# Nanobody substitutions at an acidic site on the Kappa-fimbriae regulatory protein

A helical glutamate, ringed by nanobody side chains in the starting model, marked the binding site on the Kappa-fimbriae regulatory protein of Edwardsiella. All structures and outcomes were computer predictions, untested by experiment.

Target sequence: MDKRIPLRSGISHFTAATRKKGRLCSGDLSENQFWLLVEISPISSEKIIDAMWEYLILGHTRKEICERIGVSNGYLSTSLGRLSYIHHIVSCLAGYYKT

Starting nanobody sequence: QVQLVESGGGLVQAGDSLRLSCAASGRRLSHYNVGWFRQALGKEREFVAVIMRINSDTYYTDSVKGRFTISRDNAKNTVYLQMNSLKPEDTAVYYCARALKGGLFGIPYPETYDYWGQGTQVTVSS

Predicted complex (target, then binder):
């Protein structure tokens, strides 16, 4: 048993490849977490926010989203990267608020 | 492209209740902070209530606390303002508005909101 199934939270066969750079994937965030991250981010385009929501919350594919919403794959990829970085920084901050 | 439509206004007696609706076409209202404002004749538009996209937190101006309740029905893409124990002072045109961002401190300011409905009249007679 390996990279796909084992025991890291039930072991996901998609997680290792998509998280190599700490990227967020569908299922990583609750809706409320998503909106908190967006709120503190510099991202303000309605279209790209809708696209990220569909990808991270609804689990739609990037191709489907880009074709329907009309954002480029590069723009979506860059924006997801920005949100993923913010998520990482928030994860680092979390220890400071536990006490 | 985005349209907010208020409904449910009317003429009522003091002490009565009304429920206002703000229905949206296009985008999901759950992705925005959605507020109600009102404007009485000869006065500036004032904040009444907001429901936040984060955690569905609600905030009210002091004069309506305990009497008005804002809520959201995501399936109908609609925000409601339940107005109980209406007073003549509540007489105004009520506007629905949405904002993509704007923290707690921006909520009461009309310039925070990027789309507005056309308004619905509420008249409370003595």
């Amino acid at each position: 048993m390996d990279k796909r199934i084992p025991l890291r939270s039930g072991i996901s066969h998609f997680t290792a490849a998509t998280r190599k750079k700490g990227r967020l994937c569908s299922g990583d965030l609750s809706e409320n977490q998503f909106w908190l991250l967006v709120e503190i981010s510099p991202i303000s385009s309605e279209k790209i926010i809708d696209a990220m929501w569909e990808y991270l919350i609804l689990g739609h594919t990037r191709k489907e989203i880009c074709e329907r919403i009309g954002v480029s794959n590069g723009y979506l990829s860059t924006s997801l990267g920005r949100l993923s970085y913010i998520h990482h920084i928030v994860s680092c901050l979390a220890g400071y608020y536990k006490t | 492209q985005v349209q907010l439509v208020e409904s449910g206004g009317g003429l009522v007696q003091a002490g009565d209740s009304l429920r206002l609706s703000c229905a949206a076409s296009g985008r999901r209202l759950s992705h925005y902070n959605v507020g109600w404002f009102r404007q009485a004749l000869g006065k500036e538009r004032e904040f009444v209530a907001v429901i936040m996209r984060i955690n569905s937190d609600t905030y009210y101006t002091d004069s309506v606390k305990g009497r008005f309740t804002i809520s959201r029905d995501n399936a109908k893409n609609t925000v409601y303002l339940q107005m109980n124990s209406l007073k003549p002072e509540d007489t105004a045109v009520y506007y629905c508005a949405r904002a993509l961002k704007g923290g707690l401190f921006g909520i009461p300011y009309p310039e925070t909101y990027d789309y507005w409905g056309q308004g619905t009249q509420v008249t409370v007679s003595s």

Numbering ran sequentially along each chain, without an antibody numbering scheme. The glutamate was target E46. The site also included target W35 and W53, the acids E39, D50 and E54, and a loop from S41 to S44. Each variant was compared with the working design, the best so far, and its substitutions were carried forward only where stated.

## 1. K101->E and G103->Y

Incorporating K101->E and G103->Y was predicted to reduce affinity sharply. In CDR3, K101 had hydrogen-bonded to the backbone of target V38, S41 and I43, while G103 grazed target E39. No reliable pose emerged. Glutamate cannot donate those bonds, although the added bulk of tyrosine may also have interfered.

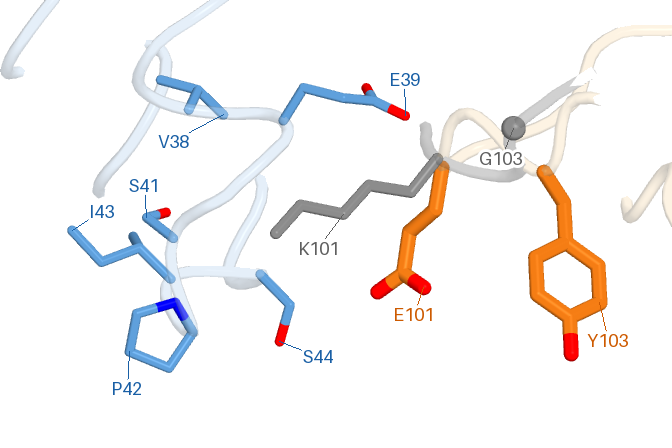
K101->E and G103->Y near target V38, E39 and S41 to S44, with old side chains gray, new ones orange and target residues blue. The close-ups each come from a single predicted structure, whose polar contacts are dashed; the description keeps to bonds found in a majority of the models.

## 2. H31->G and R98->K

The H31->G, R98->K variant was predicted to lose affinity. H31 in CDR1 had rested against target W35 and W53 and hydrogen-bonded to D50, and R98 in CDR3 had paired with target E46. The new pose was uncertain, but glycine could not have replaced the histidine ring.

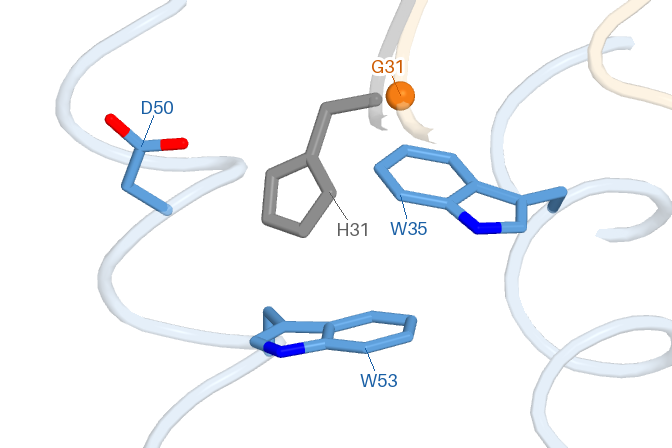
H31->G beside target W35, D50 and W53.

## 3. L100->S and G102->K

With L100->S and G102->K, the nanobody was expected to bind better, and this became the working design. Position 100 exchanged packing against target S44 and I49 for packing and a hydrogen bond with E46. Where glycine had only brushed target E39, K102 bonded to the backbone of V38, S41 and I43, displacing binder K101 from V38. Its amine plausibly suited the carbonyl oxygens there. Binder G103 gained a backbone bond to target E39.

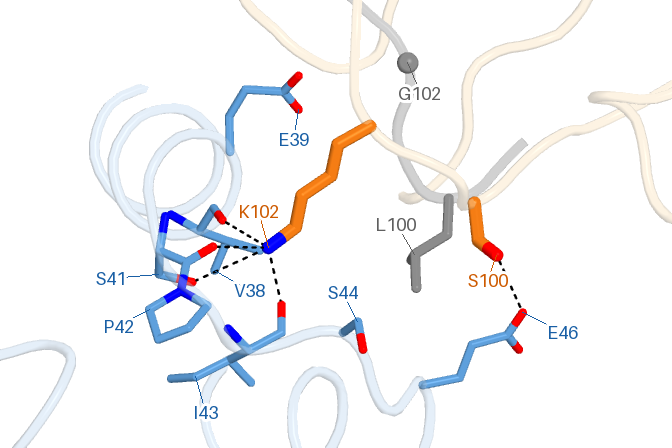
G102->K and L100->S with target V38, E39, S41 to S44 and E46.

## 4. R27->H and R28->L

Compared with the working design, R27->H with R28->L was predicted to reduce affinity. These CDR1 arginines had supplied a salt bridge to target D50 and packing on W53, respectively. Neither shorter replacement held a contact, and binder S100 left target E46. Binder K101 picked up target D50, apparently without compensating.

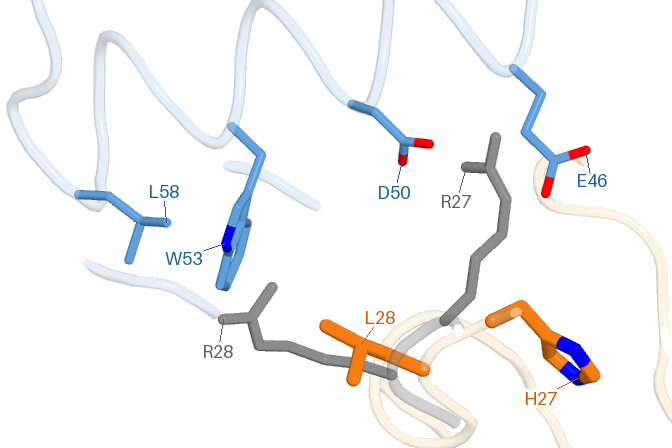
R27->H and R28->L near target E46, D50, W53 and L58.

## 5. R27->K and R98->F

The variant carrying R27->K and R98->F was a stronger predicted binder and became the working design. Position 27 switched its salt bridge from target D50 to E46. F98 gave up arginine's bridge to E46, while binder Y115 gained a hydrogen bond to it. That glutamate evidently accepted different arrangements of partners.

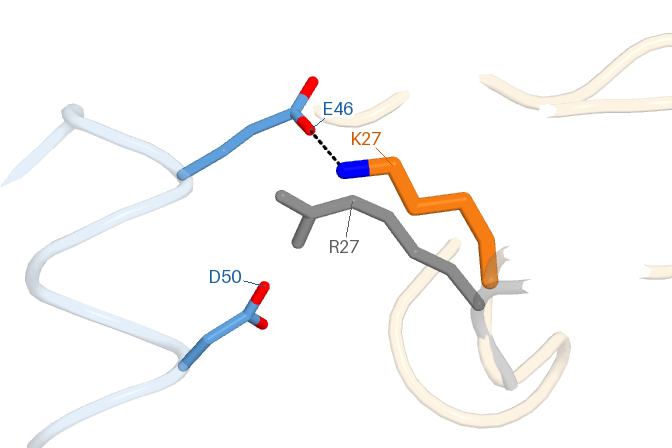
R27->K beside target E46 and D50.

## 6. R53->Y and S100->K

The predicted effect of R53->Y and S100->K on affinity was strongly detrimental. Y53 in CDR2 kept arginine's packing on target W35 and added a hydrogen bond to E39, while K100 replaced serine's contacts with E46 by a salt bridge. However, binder K102 lost its packing on target V38 and E39 and one bond to S41, possibly outweighing these gains.

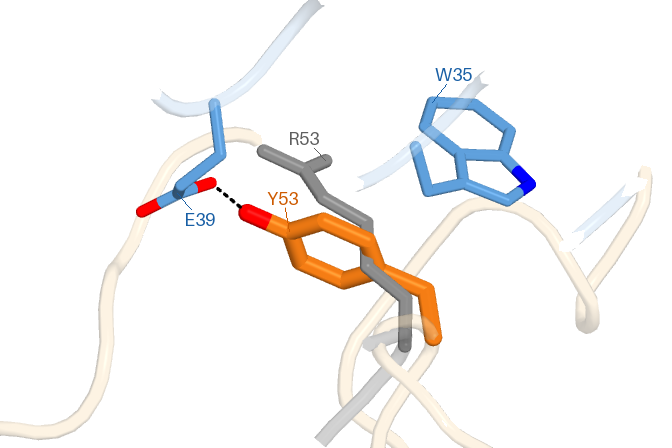
R53->Y beside target W35 and E39.

## 7. Y32->L and D114->N

Incorporating Y32->L and D114->N greatly reduced predicted affinity. Y32 in CDR1 had packed against and hydrogen-bonded to target E46; leucine, lacking the ring and hydroxyl, did neither. N114 removed a CDR3 negative charge near E46, but binder Y115 also lost its bond there. Lost hydrogen bonding probably outweighed any relief from repulsion.

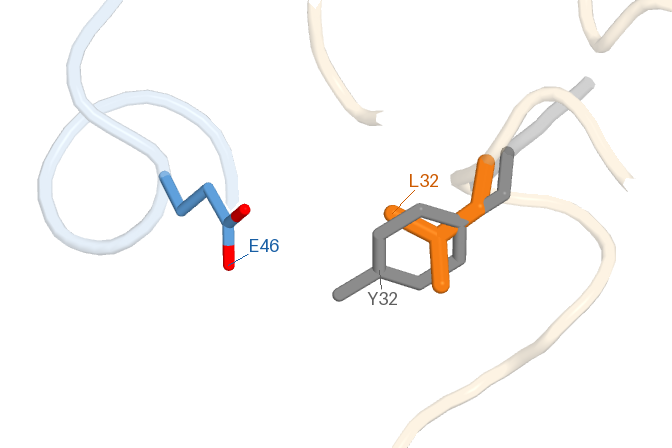
Y32->L beside target E46.

## 8. S100->Y and G103->D

The S100->Y, G103->D variant was expected to lose affinity. Y100 lay against target E46 and I49 without serine's hydrogen bond. D103 lost glycine's backbone bond to target E39, an acid likely to repel aspartate.

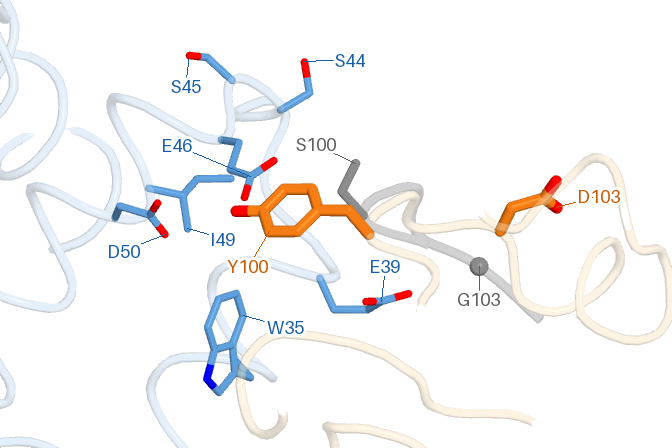
S100->Y and G103->D near target E39, E46 and I49.

## 9. K102->H and D114->H

With K102->H and D114->H, the nanobody was predicted to bind far worse. Neither histidine held a target contact. Binder K101 partly took over K102's bonds, reaching the backbone of target V38 and S41, but binder G103 released E39. Shorter and mostly neutral, histidine seemed a poor substitute for lysine here.

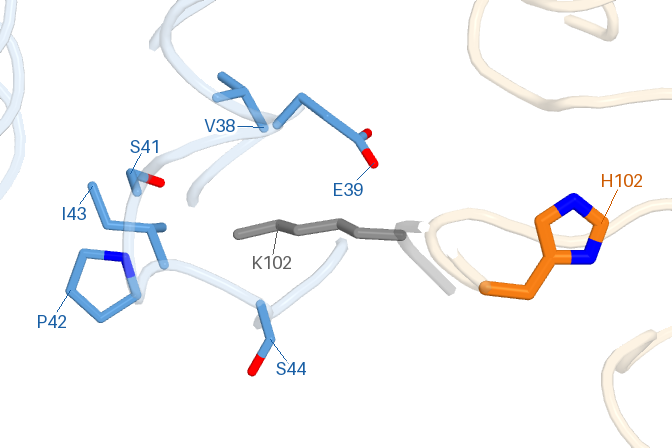
K102->H near target V38, E39 and S41 to S44.

## 10. Y32->W and N55->R

Relative to the working design, Y32->W with N55->R lowered predicted affinity. Binder W32 still packed on target E46 but lost tyrosine's hydrogen bond, and binder Y115 lost its bond too. In CDR2, R55 only skimmed target N32, to which asparagine had hydrogen-bonded. Either change could have been responsible.

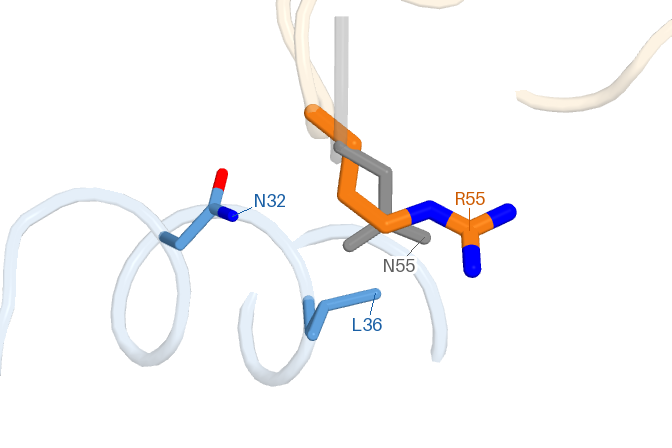
N55->R beside target N32 and L36.

## 11. G103->R and D114->R

The variant carrying G103->R and D114->R was a much weaker predicted binder. R114 turned repulsion from target E46 into a salt bridge, but R103 lost the backbone bond to E39. Binder H31 released target D50, and binder K102 stopped packing on V38 and E39. Position 103 may have needed glycine's small size or flexibility.

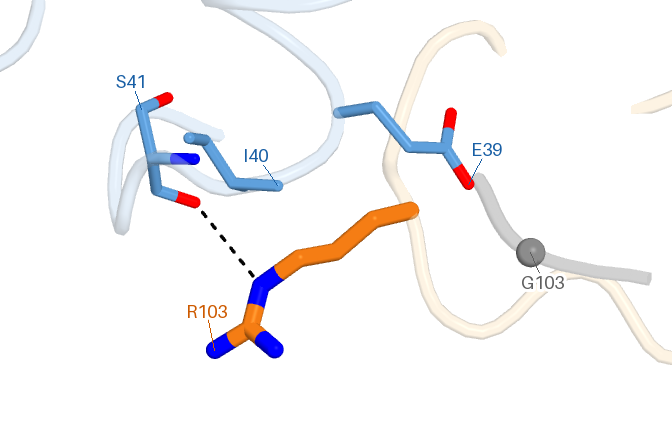
G103->R near target E39, I40 and S41, with the old binder laid onto the new pose.

## 12. I54->V and N55->M

The predicted effect of I54->V and N55->M was beneficial, and both entered the working design. V54 preserved isoleucine's packing on target W35, L36 and E39. M55 traded hydrogen bonds with target N32 for packing on N32 and L36. Its flexible, nonpolar chain plausibly extended the hydrophobic contact made by CDR2.

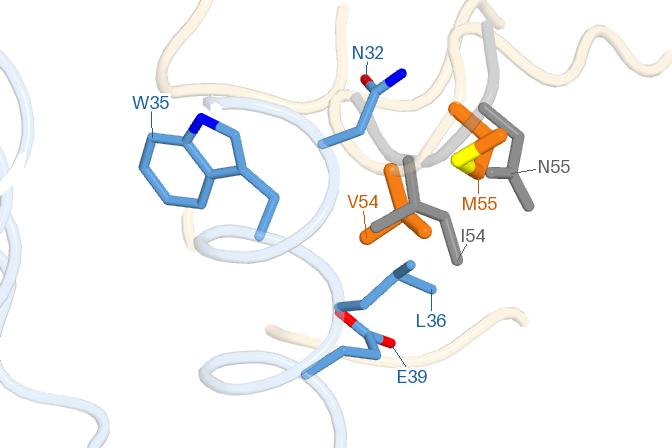
I54->V and N55->M with target N32, W35, L36 and E39.

## 13. R28->M and R53->I

Incorporating R28->M and R53->I was expected to cut affinity sharply. R28 had packed on target W53 and by now also paired with E54; uncharged methionine merely brushed W53. Binder I53 still met target W35, but neighboring V54 no longer did, and K102 lost a bond to target S41.

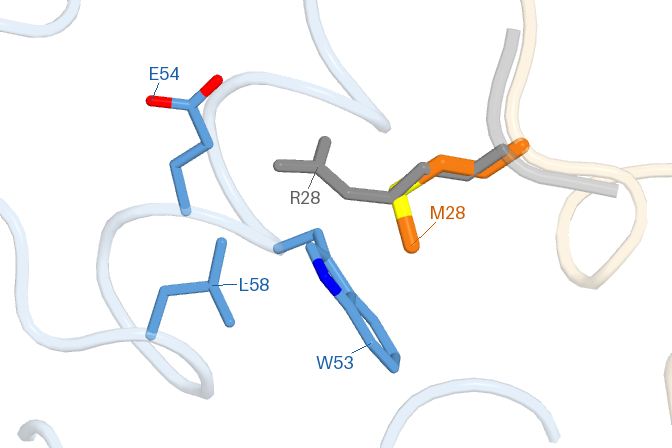
R28->M near target W53, E54 and L58.

## 14. S30->G and S100->R

The S30->G, S100->R variant lost predicted affinity. Position 30 in CDR1 remained marginal to target W35. R100 kept serine's packing on target E46 and added a salt bridge, so the contacts did not explain the decline.

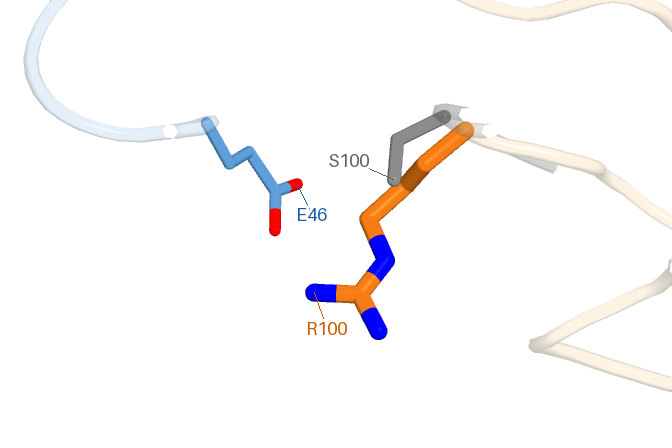
S100->R beside target E46.

## 15. M55->N and K102->G

With the reversions M55->N and K102->G, the nanobody was predicted to bind far worse. N55 regained hydrogen bonds to target N32 but gave up packing on N32 and L36. G102 lost all of lysine's bonds to target V38, S41 and I43. A salt bridge from binder R53 to target E39 apparently could not compensate.

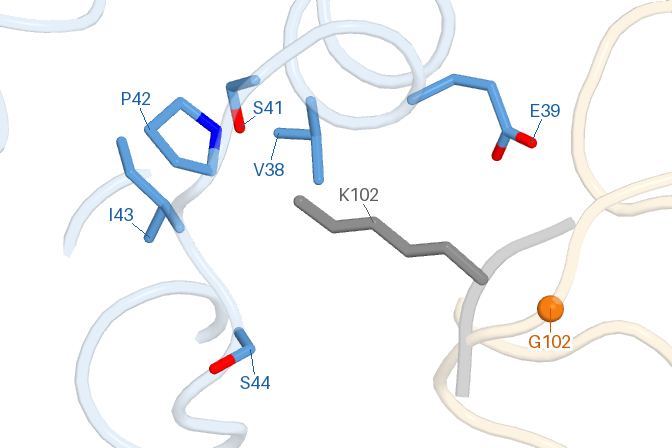
K102->G near target V38, E39 and S41 to S44.

## 16. K27->R and K102->G

Against the working design, K27->R with K102->G was predicted to reduce affinity. R27 preserved the salt bridge to target E46, whereas G102 again lost the bonds to the target loop, and binder G103 released E39. Removal of K102 was therefore the likelier cause.

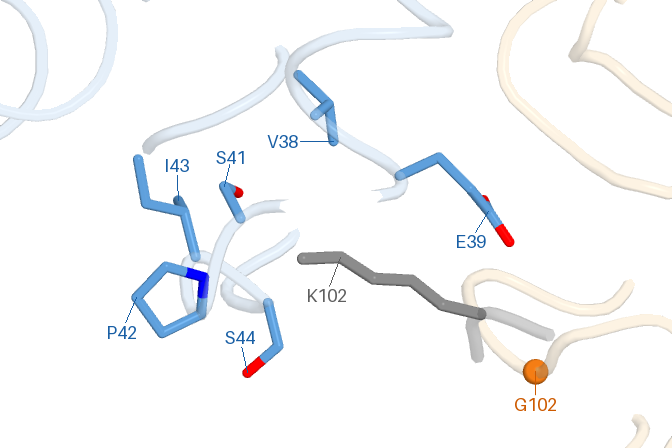
K102->G in this variant, with target V38, E39 and S41 to S44.

## 17. S56->G and T58->I

The variant carrying S56->G and T58->I was predicted to bind about equally well and was not retained. Neither CDR2 position contacted the target steadily, before or after substitution.

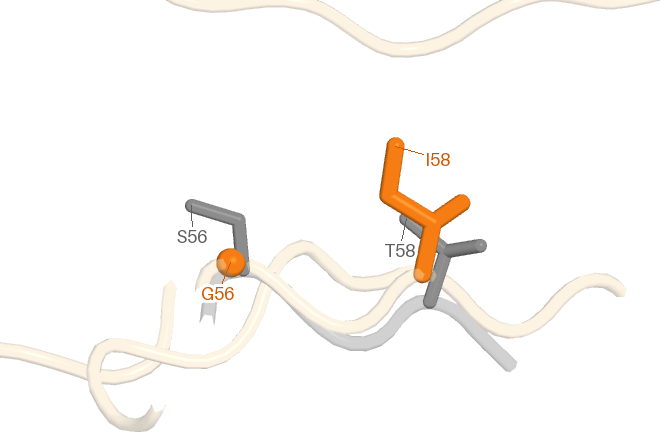
S56->G and T58->I, with no target residue close enough to draw.

## 18. S30->A and R53->K

The predicted effect of S30->A and R53->K was strongly detrimental. As before, position 30 grazed target W35 and position 53 packed against it, leaving the loss unexplained by contacts. Arginine's flat guanidinium group may have suited the tryptophan better than lysine's amine.

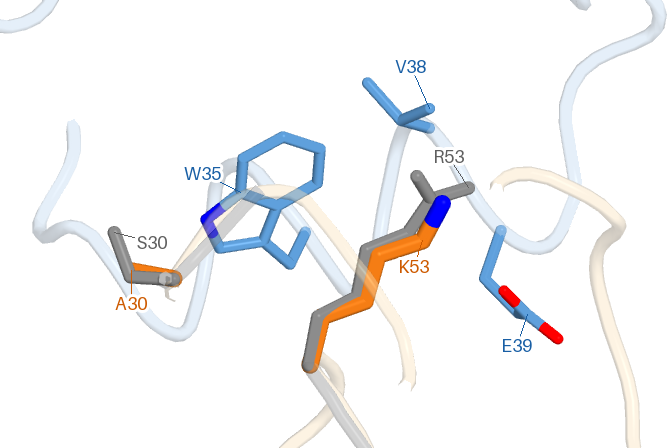
R53->K and S30->A near target W35, V38 and E39.

## 19. S30->I and R53->D

Incorporating S30->I and R53->D greatly lowered predicted affinity, and no dependable pose was obtained. Aspartate removed the long side chain that had lain on target W35 and probably put negative charge near E39. A contribution from the bulkier I30 could not be excluded.

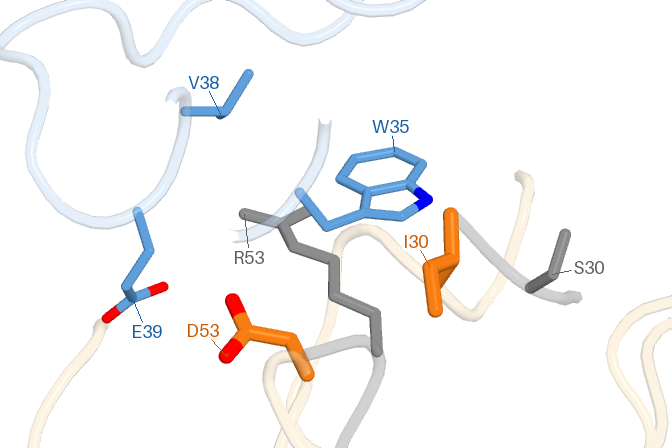
R53->D and S30->I near target W35, V38 and E39.

## Final design and target preferences

The best design was variant 12, which combined R27->K, I54->V, N55->M, R98->F, L100->S and G102->K. It was predicted to bind far better than the starting nanobody, with moderate confidence in the modelled interface.

Final sequence: QVQLVESGGGLVQAGDSLRLSCAASGKRLSHYNVGWFRQALGKEREFVAVIMRVMSDTYYTDSVKGRFTISRDNAKNTVYLQMNSLKPEDTAVYYCAFASKKGLFGIPYPETYDYWGQGTQVTVSS

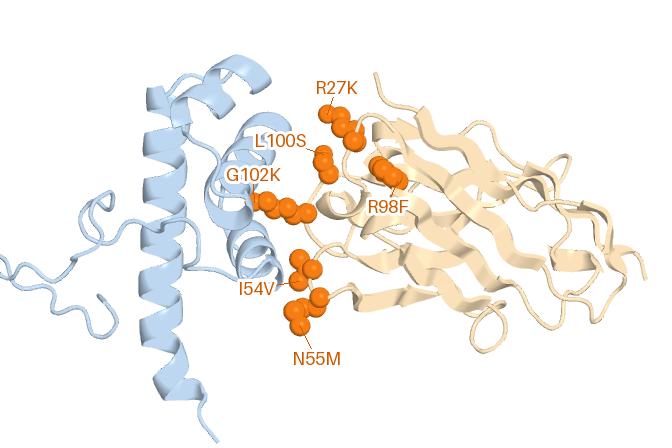
The final complex, with the target pale blue, the binder pale orange and side chains that differ from the start as orange spheres.

Because substitutions came in pairs, individual preferences remained inferences. The predictions favored lysine at binder position 102, donating hydrogen bonds to the backbone of target V38, S41 and I43, followed by glycine at 103 against E39. Around target E46, they favored a positive charge at binder position 27, hydrogen-bonding tyrosines at 32 and 115, and a small serine at 100. The target tryptophans were best served by binder R28, H31 and R53, with nonpolar V54 and M55 covering target L36 and its neighbors.

The predictions disfavored replacing binder R53, even with lysine, removing the charge at 28 or 102, enlarging S100 or G103, and introducing acids facing the target. They also argued against adding positive charge indiscriminately: variants with new salt bridges from position 100 or 114 to target E46 all had lower predicted affinity.